The starting design was a 126-residue nanobody modelled against a GSKIP domain-containing protein from Agaricaceae.

Target sequence: MASSFFGQELHRALREQGPAIHSFKIVNAGPLQAVARVKILEGHTIEVLLTQQGYKVDCKPNEGMSSTFESVEDLLHSLSPLYAQRRSEALFEALKRLS

Starting nanobody: QVQLVESGGGLVQPGGSLRLSCAASGFRFTDHPNLALGWFRQAPGQGLEAVAAIDVRYGDTYYADSVKGRFTISRDNSKNTLYLQMNSLRAEDTAVYYCAAADFNFRTYTVSNIYWGQGTLVTVSS

A model of the two together, with the target as the first chain:
Amino acid sequence: MASSFFGQELHRALREQGPAIHSFKIVNAGPLQAVARVKILEGHTIEVLLTQQGYKVDCKPNEGMSSTFESVEDLLHSLSPLYAQRRSEALFEALKRLS
Amino acid sequence: QVQLVESGGGLVQPGGSLRLSCAASGFRFTDHPNLALGWFRQAPGQGLEAVAAIDVRYGDTYYADSVKGRFTISRDNSKNTLYLQMNSLRAEDTAVYYCAAADFNFRTYTVSNIYWGQGTLVTVSS
Repeated sequence: MASSFFGQELHRALREQGPAIHSFKIVNAGPLQAVARVKILEGHTIEVLLTQQGYKVDCKPNEGMSSTFESVEDLLHSLSPLYAQRRSEALFEALKRLS
Repeated sequence: QVQLVESGGGLVQPGGSLRLSCAASGFRFTDHPNLALGWFRQAPGQGLEAVAAIDVRYGDTYYADSVKGRFTISRDNSKNTLYLQMNSLRAEDTAVYYCAAADFNFRTYTVSNIYWGQGTLVTVSS
């Protein structure tokens, strides 16, 4: 039996980001949560937590990061301007190939 | 089932403005977060050129270099309508303008299930 739905789902979701992030690694996976380190295009690493409540950046208690996102795409779009830029560039390049 | 209908084309003098509309039916923008919407154009004797795009999920936009700063793509989810505001029009902007909707796969950087409108003519002439 799969030991962690959250670990498998977090891995799948981050793998699907392709070149819009530099890299990722699952660093913790259990029955109730999973955590990944994600190197974003801005050059630094964030920790992404997935639970049954959704996705969030794992941060210090008093830093005000309490938002939960429904998808890792929403999380990355919210906090990585280069993620958003790469997504838009990729979209337009795909449309140009129709021409 | 899916239908895109452009309107707003016409004759305009250089330096003028037009606003194109593309009314969508058979689907709602808000039900399709991976949908991309775009405007293309085809000038007389030329191939099809991508002009502008907007993704439905975030509203991020992208423009061809030839129209940056002059054209603005937008959409109104409540009216299920895509727009192209065209300012500072030039003779070389003369073309049939088409709206398009397609599914975008972010991982593979490909589009699929492309739907086209019928086109609306924009003529920029003195």

Numbering runs sequentially along each chain, without an antibody scheme. The nanobody lay along the target's C-terminal helix, with its F40, A53, Y62 and F104 covering a hydrophobic stretch around target L91, F92, L95 and L98. CDR2 also met target D74 and H77, while CDR3 reached across to target E16, P19 and A20. All structures and binding effects here are computed estimates, still to be confirmed by experiment.

## Trial 1: D60L+I114V

Binder D60 hydrogen-bonded to target H77, and I114 rested on target L98. With D60L+I114V, the predicted association seemed to hold, and the start remained the parent, the design to build on. L60 lay against target H77 and A84, and V114 still reached L98, so nonpolar contact may have made up for the lost bond.

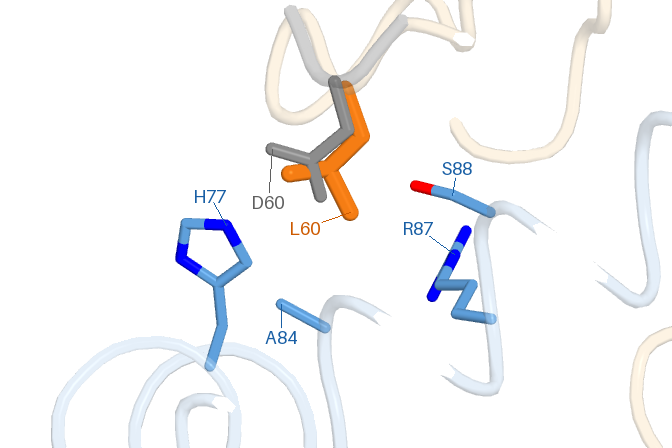
D60L beside target H77, A84, R87 and S88, with the old side chain gray, the new one orange and target residues blue. Throughout, dashed lines are the polar contacts of just the one model drawn; the description keeps to bonds found in a majority of the models.

## Trial 2: F106L+V111L

In CDR3, F106 touched target A20, Y83 and R87, and V111 touched target L98. Introducing F106L+V111L was predicted to improve binding greatly, and this became the parent. L106 added target Q17, while L111 spanned target A94, L95 and L98. The longer side chain at 111 plausibly covered the helix better, though neither replacement was tested alone.

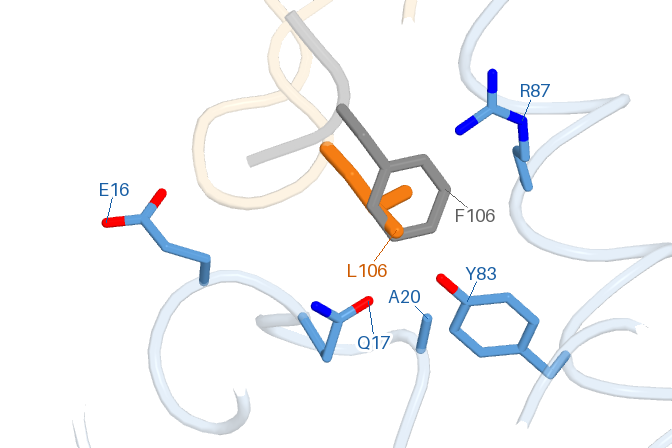
F106L among target Q17, A20, Y83 and R87.

## Trial 3: R107G+I114V

Binder R107 formed a salt bridge with target E16, close to the like charge of target R15, and I114 touched target L98. After R107G+I114V, the modelled binder held on more loosely than the parent. G107 made a backbone hydrogen bond to E16, and V114 kept L98. Losing the bridge may have mattered, but its effect could not be separated from the shortening at 114.

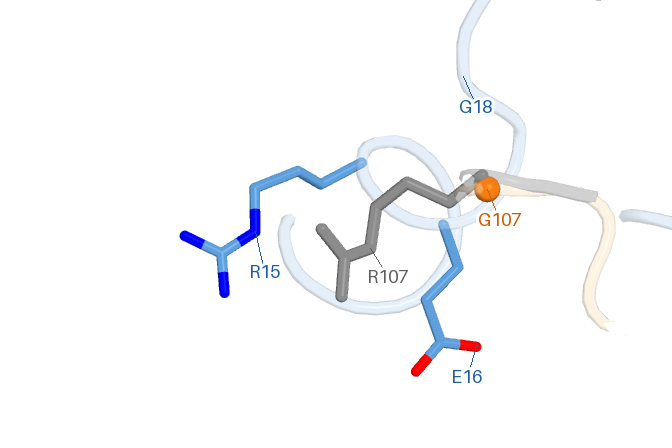
R107G near target R15, E16 and G18.

## Trial 4: I54L+D60E

Binder I54 grazed target F92, and D60 now sat against target S88 and F92. The I54L+D60E variant was predicted to be a far weaker binder than the parent. L54 brushed target L91, and E60 hydrogen-bonded to target H77 and S88. Contacts elsewhere came and went, but none clearly explained so large a drop.

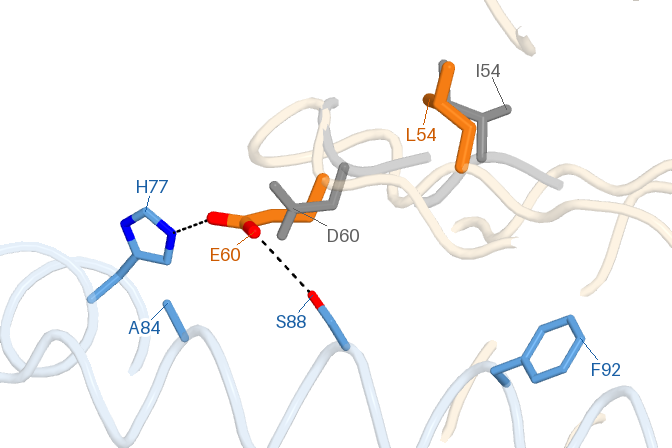
D60E and I54L with target H77, A84, S88 and F92.

## Trial 5: Y58Q+L106S

Binder Y58 hydrogen-bonded to target D74 and leaned on H77 and R87, while binder L106 nestled among target Q17, A20, Y83 and R87. With Y58Q+L106S, the computed association seemed to deteriorate sharply. Q58 retained only H77, and S106 hydrogen-bonded to R87 and the target's E16 backbone. These polar bonds apparently did not repay the packing lost at both sites.

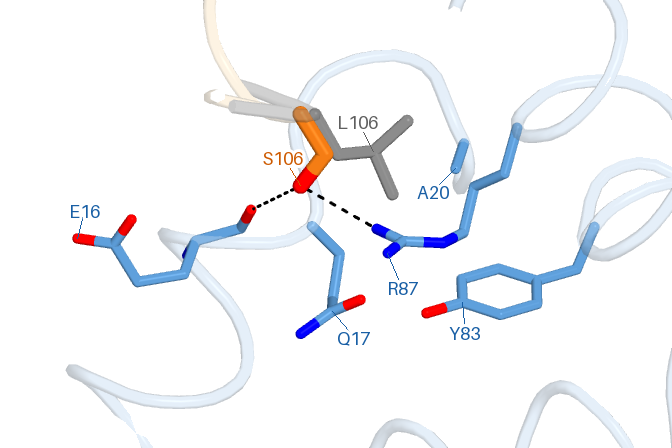
L106S among target E16, Q17, A20, Y83 and R87.

## Trial 6: V56A+R57K

Binder V56 had no lasting contact with the target, whereas R57 hydrogen-bonded to target S71 and paired with D74. With V56A+R57K introduced, binding was expected to stay about the same, and the parent was kept. A56 stayed clear of the target, and K57 preserved the salt bridge without the S71 bond, suggesting that this bond was dispensable.

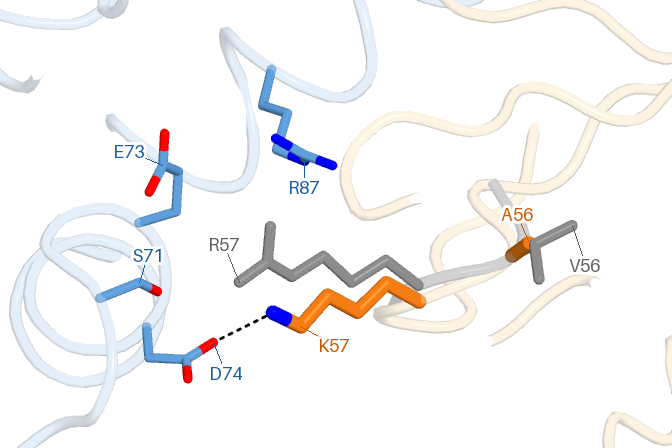
R57K and V56A with target S71, E73, D74 and R87.

## Trial 7: R57K+R107P

Binder R57 engaged target S71 and D74, and R107 engaged target R15 and E16. After R57K+R107P, the predicted hold was looser than the parent's. K57 kept its salt bridge, P107 merely rested on E16, and neighbouring L106 lost target A20 and Y83. Since R57K had been tolerated in trial 6, proline was the likelier cause, perhaps by constraining CDR3.

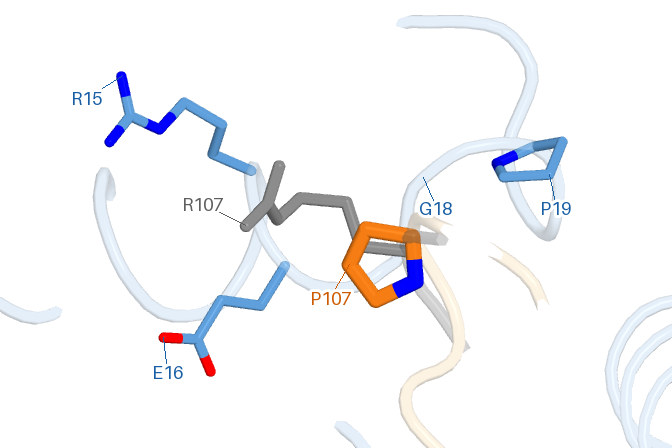
R107P near target R15, E16, G18 and P19.

## Trial 8: A36G+T61A

Binder A36 sat against target L91, and T61 skimmed target F92. The A36G+T61A variant was computed to be a stronger binder and became the parent. G36 hardly reached L91, but binder A53 now met it, and the A61 backbone hydrogen-bonded to target S88. Smaller residues may have let this face settle onto the helix, though their separate shares were unknown.

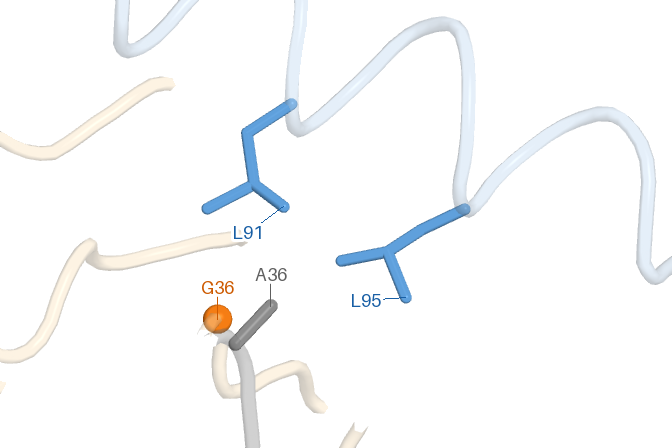
A36G beside target L91 and L95.

## Trial 9: L37F+L106S

Binder L37 only grazed target L91 and L95, while L106 now touched target Q17, P19 and R87. With L37F+L106S, the modelled association seemed to deteriorate. F37 made only glancing contact with L95, as did S106 with R87. Serine had again given up the leucine's packing, a plausible cause, although the bulkier F37 could also have contributed.

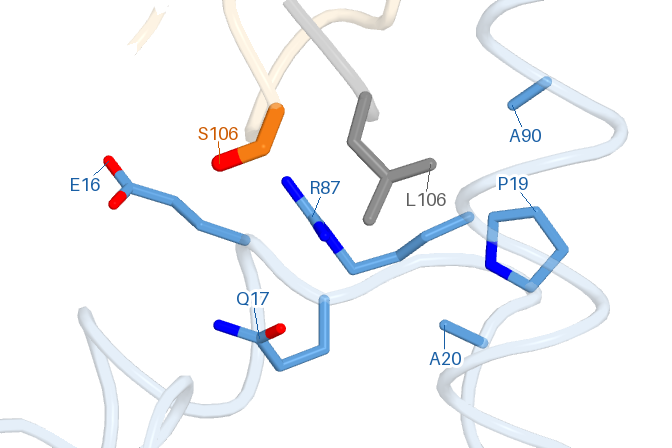
L106S with target Q17, P19 and R87.

## Trial 10: G36N+Y62G

Binder G36 scarcely met target L91, while Y62 lay across target S88, E89 and F92 and hydrogen-bonded to E89. Introducing G36N+Y62G was predicted to weaken binding. N36 pressed against L91, but G62 only brushed S88 and F92, and binder A61 lost its bond to S88. Removing the ring probably uncovered part of the helix, and renewed bulk at 36 may have added to the cost.

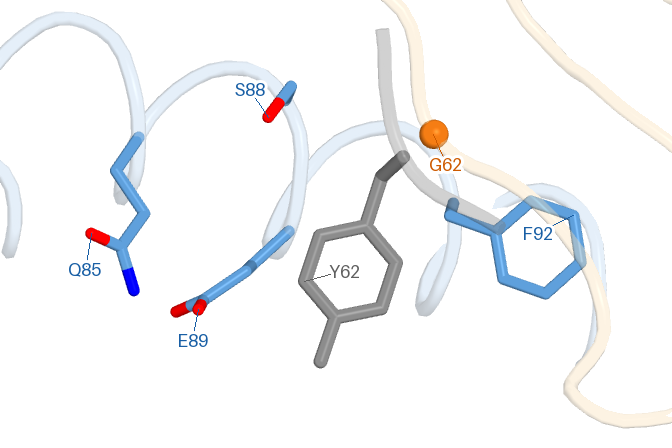
Y62G beside target Q85, S88, E89 and F92.

## Trial 11: D60Y+L106H

Binder D60 hydrogen-bonded to target H77 and touched A84, and binder L106 contacted target Q17, P19 and R87. After D60Y+L106H, the modelled binder held on far more loosely than the parent. Y60 kept the H77 bond and spread onto target R87 and S88, while H106 bonded to R87 but left Q17 and P19. Lost packing at 106 or crowding at 60 could have been responsible.

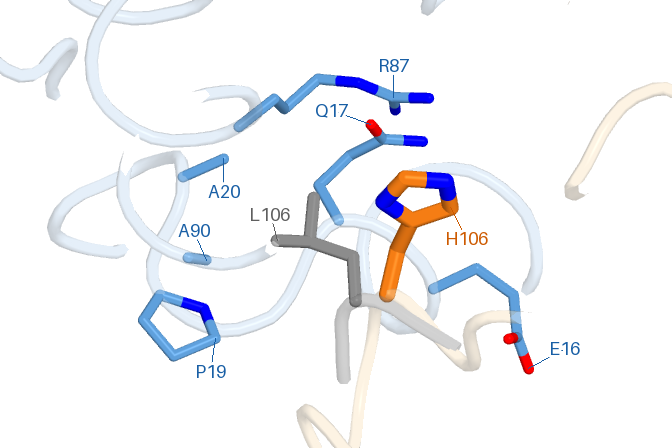
L106H with target Q17, P19 and R87.

## Trial 12: R57K+R107G

Binder R57 contacted target S71, E73 and D74, and R107 bridged to target E16 beside R15. The R57K+R107G variant was predicted to be about equivalent to the parent, which was retained. K57 kept the D74 salt bridge, and G107 bonded to the E16 backbone. The arginine at 107 thus looked dispensable here, so trial 3 may have reflected I114V or its different parent.

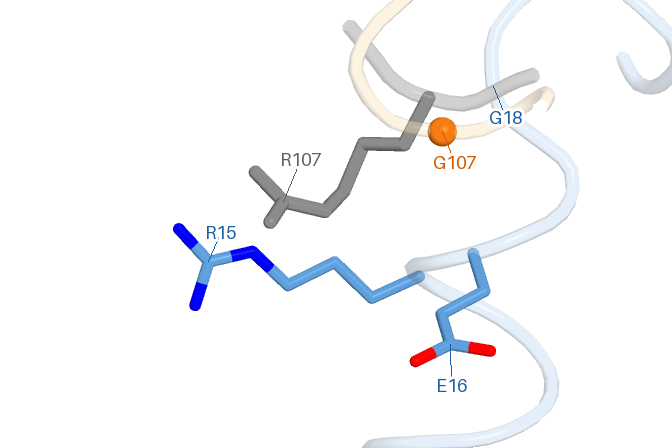
R107G beside target R15, E16 and G18.

## Trial 13: Y58R+Y109G

Binder Y58 hydrogen-bonded to target E73 and D74 and lay against H77 and R87. Binder Y109 touched target P19 and A90 and bonded to R86. With Y58R+Y109G, the predicted association seemed to hold, and the parent stayed. R58 paired with D74 but approached the positive R87, while the G109 backbone bonded to target R97. Either both replacements were harmless or their effects cancelled.

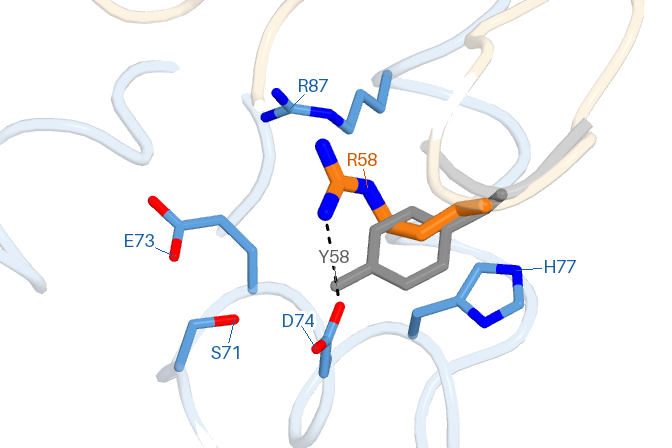
Y58R among target E73, D74, H77 and R87.

## Trial 14: Y58H+L111I

Binder Y58 occupied the patch formed by target E73, D74, H77 and R87, and L111 spanned target A94, L95 and L98. With Y58H+L111I introduced, binding was expected to stay about level, leaving the parent in place. H58 touched E73 and H77 and bonded to D74, while I111 kept A94 and L95. A smaller hydrogen-bonding ring and a leucine isomer seemingly preserved enough of each role.

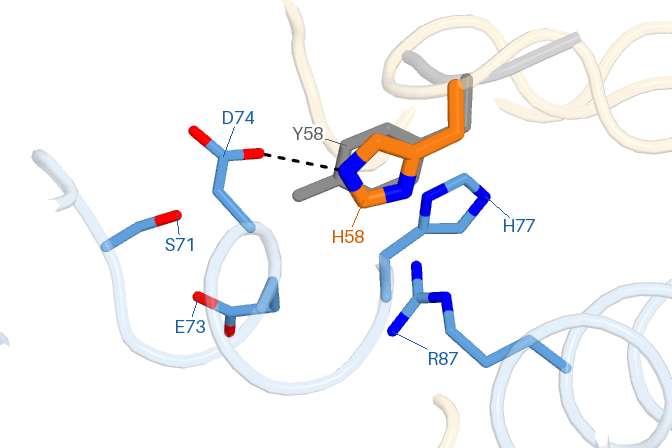
Y58H among target E73, D74, H77 and R87.

## Trial 15: Y58R

Here the only change was to binder Y58, which bonded to target E73 and D74 and leaned on H77 and R87. After Y58R, the predicted hold was far looser than the parent's. R58 touched H77 and paired with D74, but the salt bridges from binder D55 to target R87 and from binder R107 to target E16 disappeared. Charge seemed a poor substitute for the ring, which suggested that Y109G had compensated in trial 13.

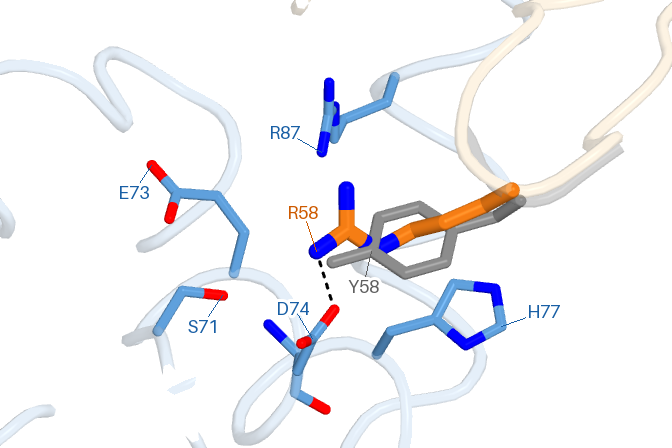
Y58R with target S71, E73, D74, H77 and R87.

## Trial 16: R57I+F104G

Binder R57 engaged target S71, E73 and D74, and F104 covered target A90, L91 and A94. The R57I+F104G variant was computed to be a far weaker binder than the parent. Neither new residue kept a lasting contact, and binder R107 now reached target E73, suggesting a shifted pose. A salt bridge and a hydrophobic anchor had gone together, so neither could be blamed alone.

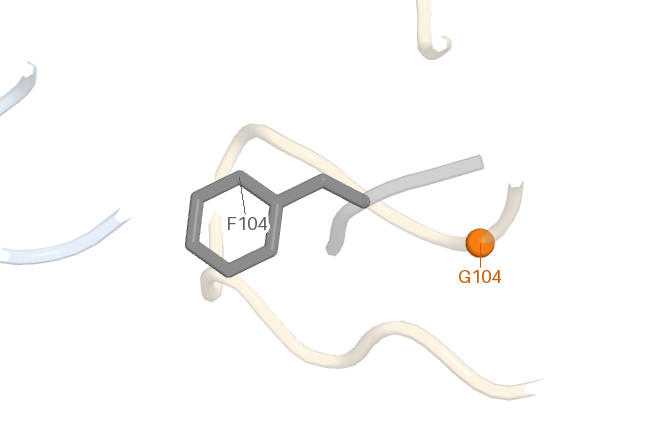
F104G, with the old binder laid onto the new pose and no target residue close enough to be drawn.

## Trial 17: Y58R+L106F

Binder Y58 contacted target E73, D74, H77 and R87, and L106 contacted target Q17, P19 and R87. With Y58R+L106F, the modelled association seemed to deteriorate. R58 paired with D74 close to the like charge of R87, F106 touched only R87, and binder D55 again lost its salt bridge. Y58R alone had fared worse still, so it probably accounted for the decline.

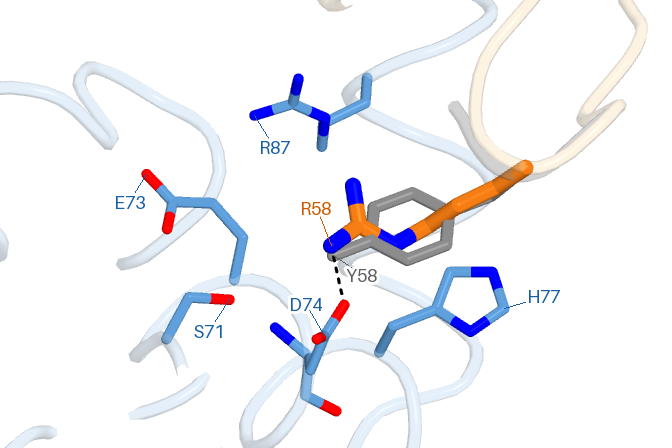
Y58R beside target E73, D74, H77 and R87.

## Trial 18: Y109G

Binder Y109 lay against target P19, R86 and A90, with a hydrogen bond to R86. Introducing Y109G alone was predicted to improve binding, and the replacement was kept. G109 traded those contacts for a backbone hydrogen bond to target R97. Glycine may have let CDR3 sit more comfortably against the helix, and the gain fitted the idea that it had offset Y58R in trial 13.

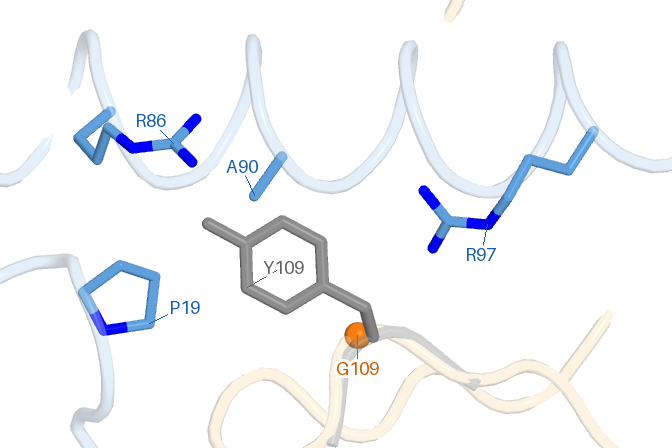
Y109G with target P19, R86, A90 and R97.

## The resulting design

The best design carried A36G+T61A+F106L+Y109G+V111L. It was predicted to bind far better than the start, with a confidently modelled interface.

Final nanobody: QVQLVESGGGLVQPGGSLRLSCAASGFRFTDHPNLGLGWFRQAPGQGLEAVAAIDVRYGDAYYADSVKGRFTISRDNSKNTLYLQMNSLRAEDTAVYYCAAADFNLRTGTLSNIYWGQGTLVTVSS

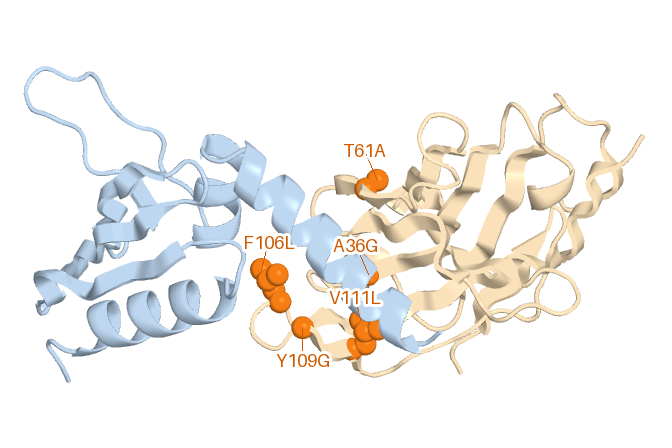
The whole final complex, with the target pale blue, the binder pale orange and side chains that differ from the start as orange spheres.

## What this target wants

The predictions favored broad hydrophobic cover of the target's C-terminal helix. Binder F104 lay over target A90, L91 and A94, binder Y62 over target S88, E89 and F92, and binder F40, L111, I114 and W116 around target L98. Leucines at binder 106 and 111 were favored as a pair, as were small residues at 36 and 61. Glycine at 109, its backbone bonded to target R97, was the only gain shown in isolation.

At the polar patch of target E73, D74, H77 and R87, the models preferred a hydrogen-bonding ring at binder 58, either tyrosine or histidine. Beside it, 57 accepted arginine or lysine facing the target's acidic residues, while the need for arginine at 107 depended on context.

The clearest thing to avoid was arginine at binder 58. On the less direct evidence of paired replacements, the predictions also disfavored removing the rings at 62 or 104, serine or histidine at 106, proline at 107, and glutamate or tyrosine at 60. New polar side-chain bonds generally did not make up for lost packing.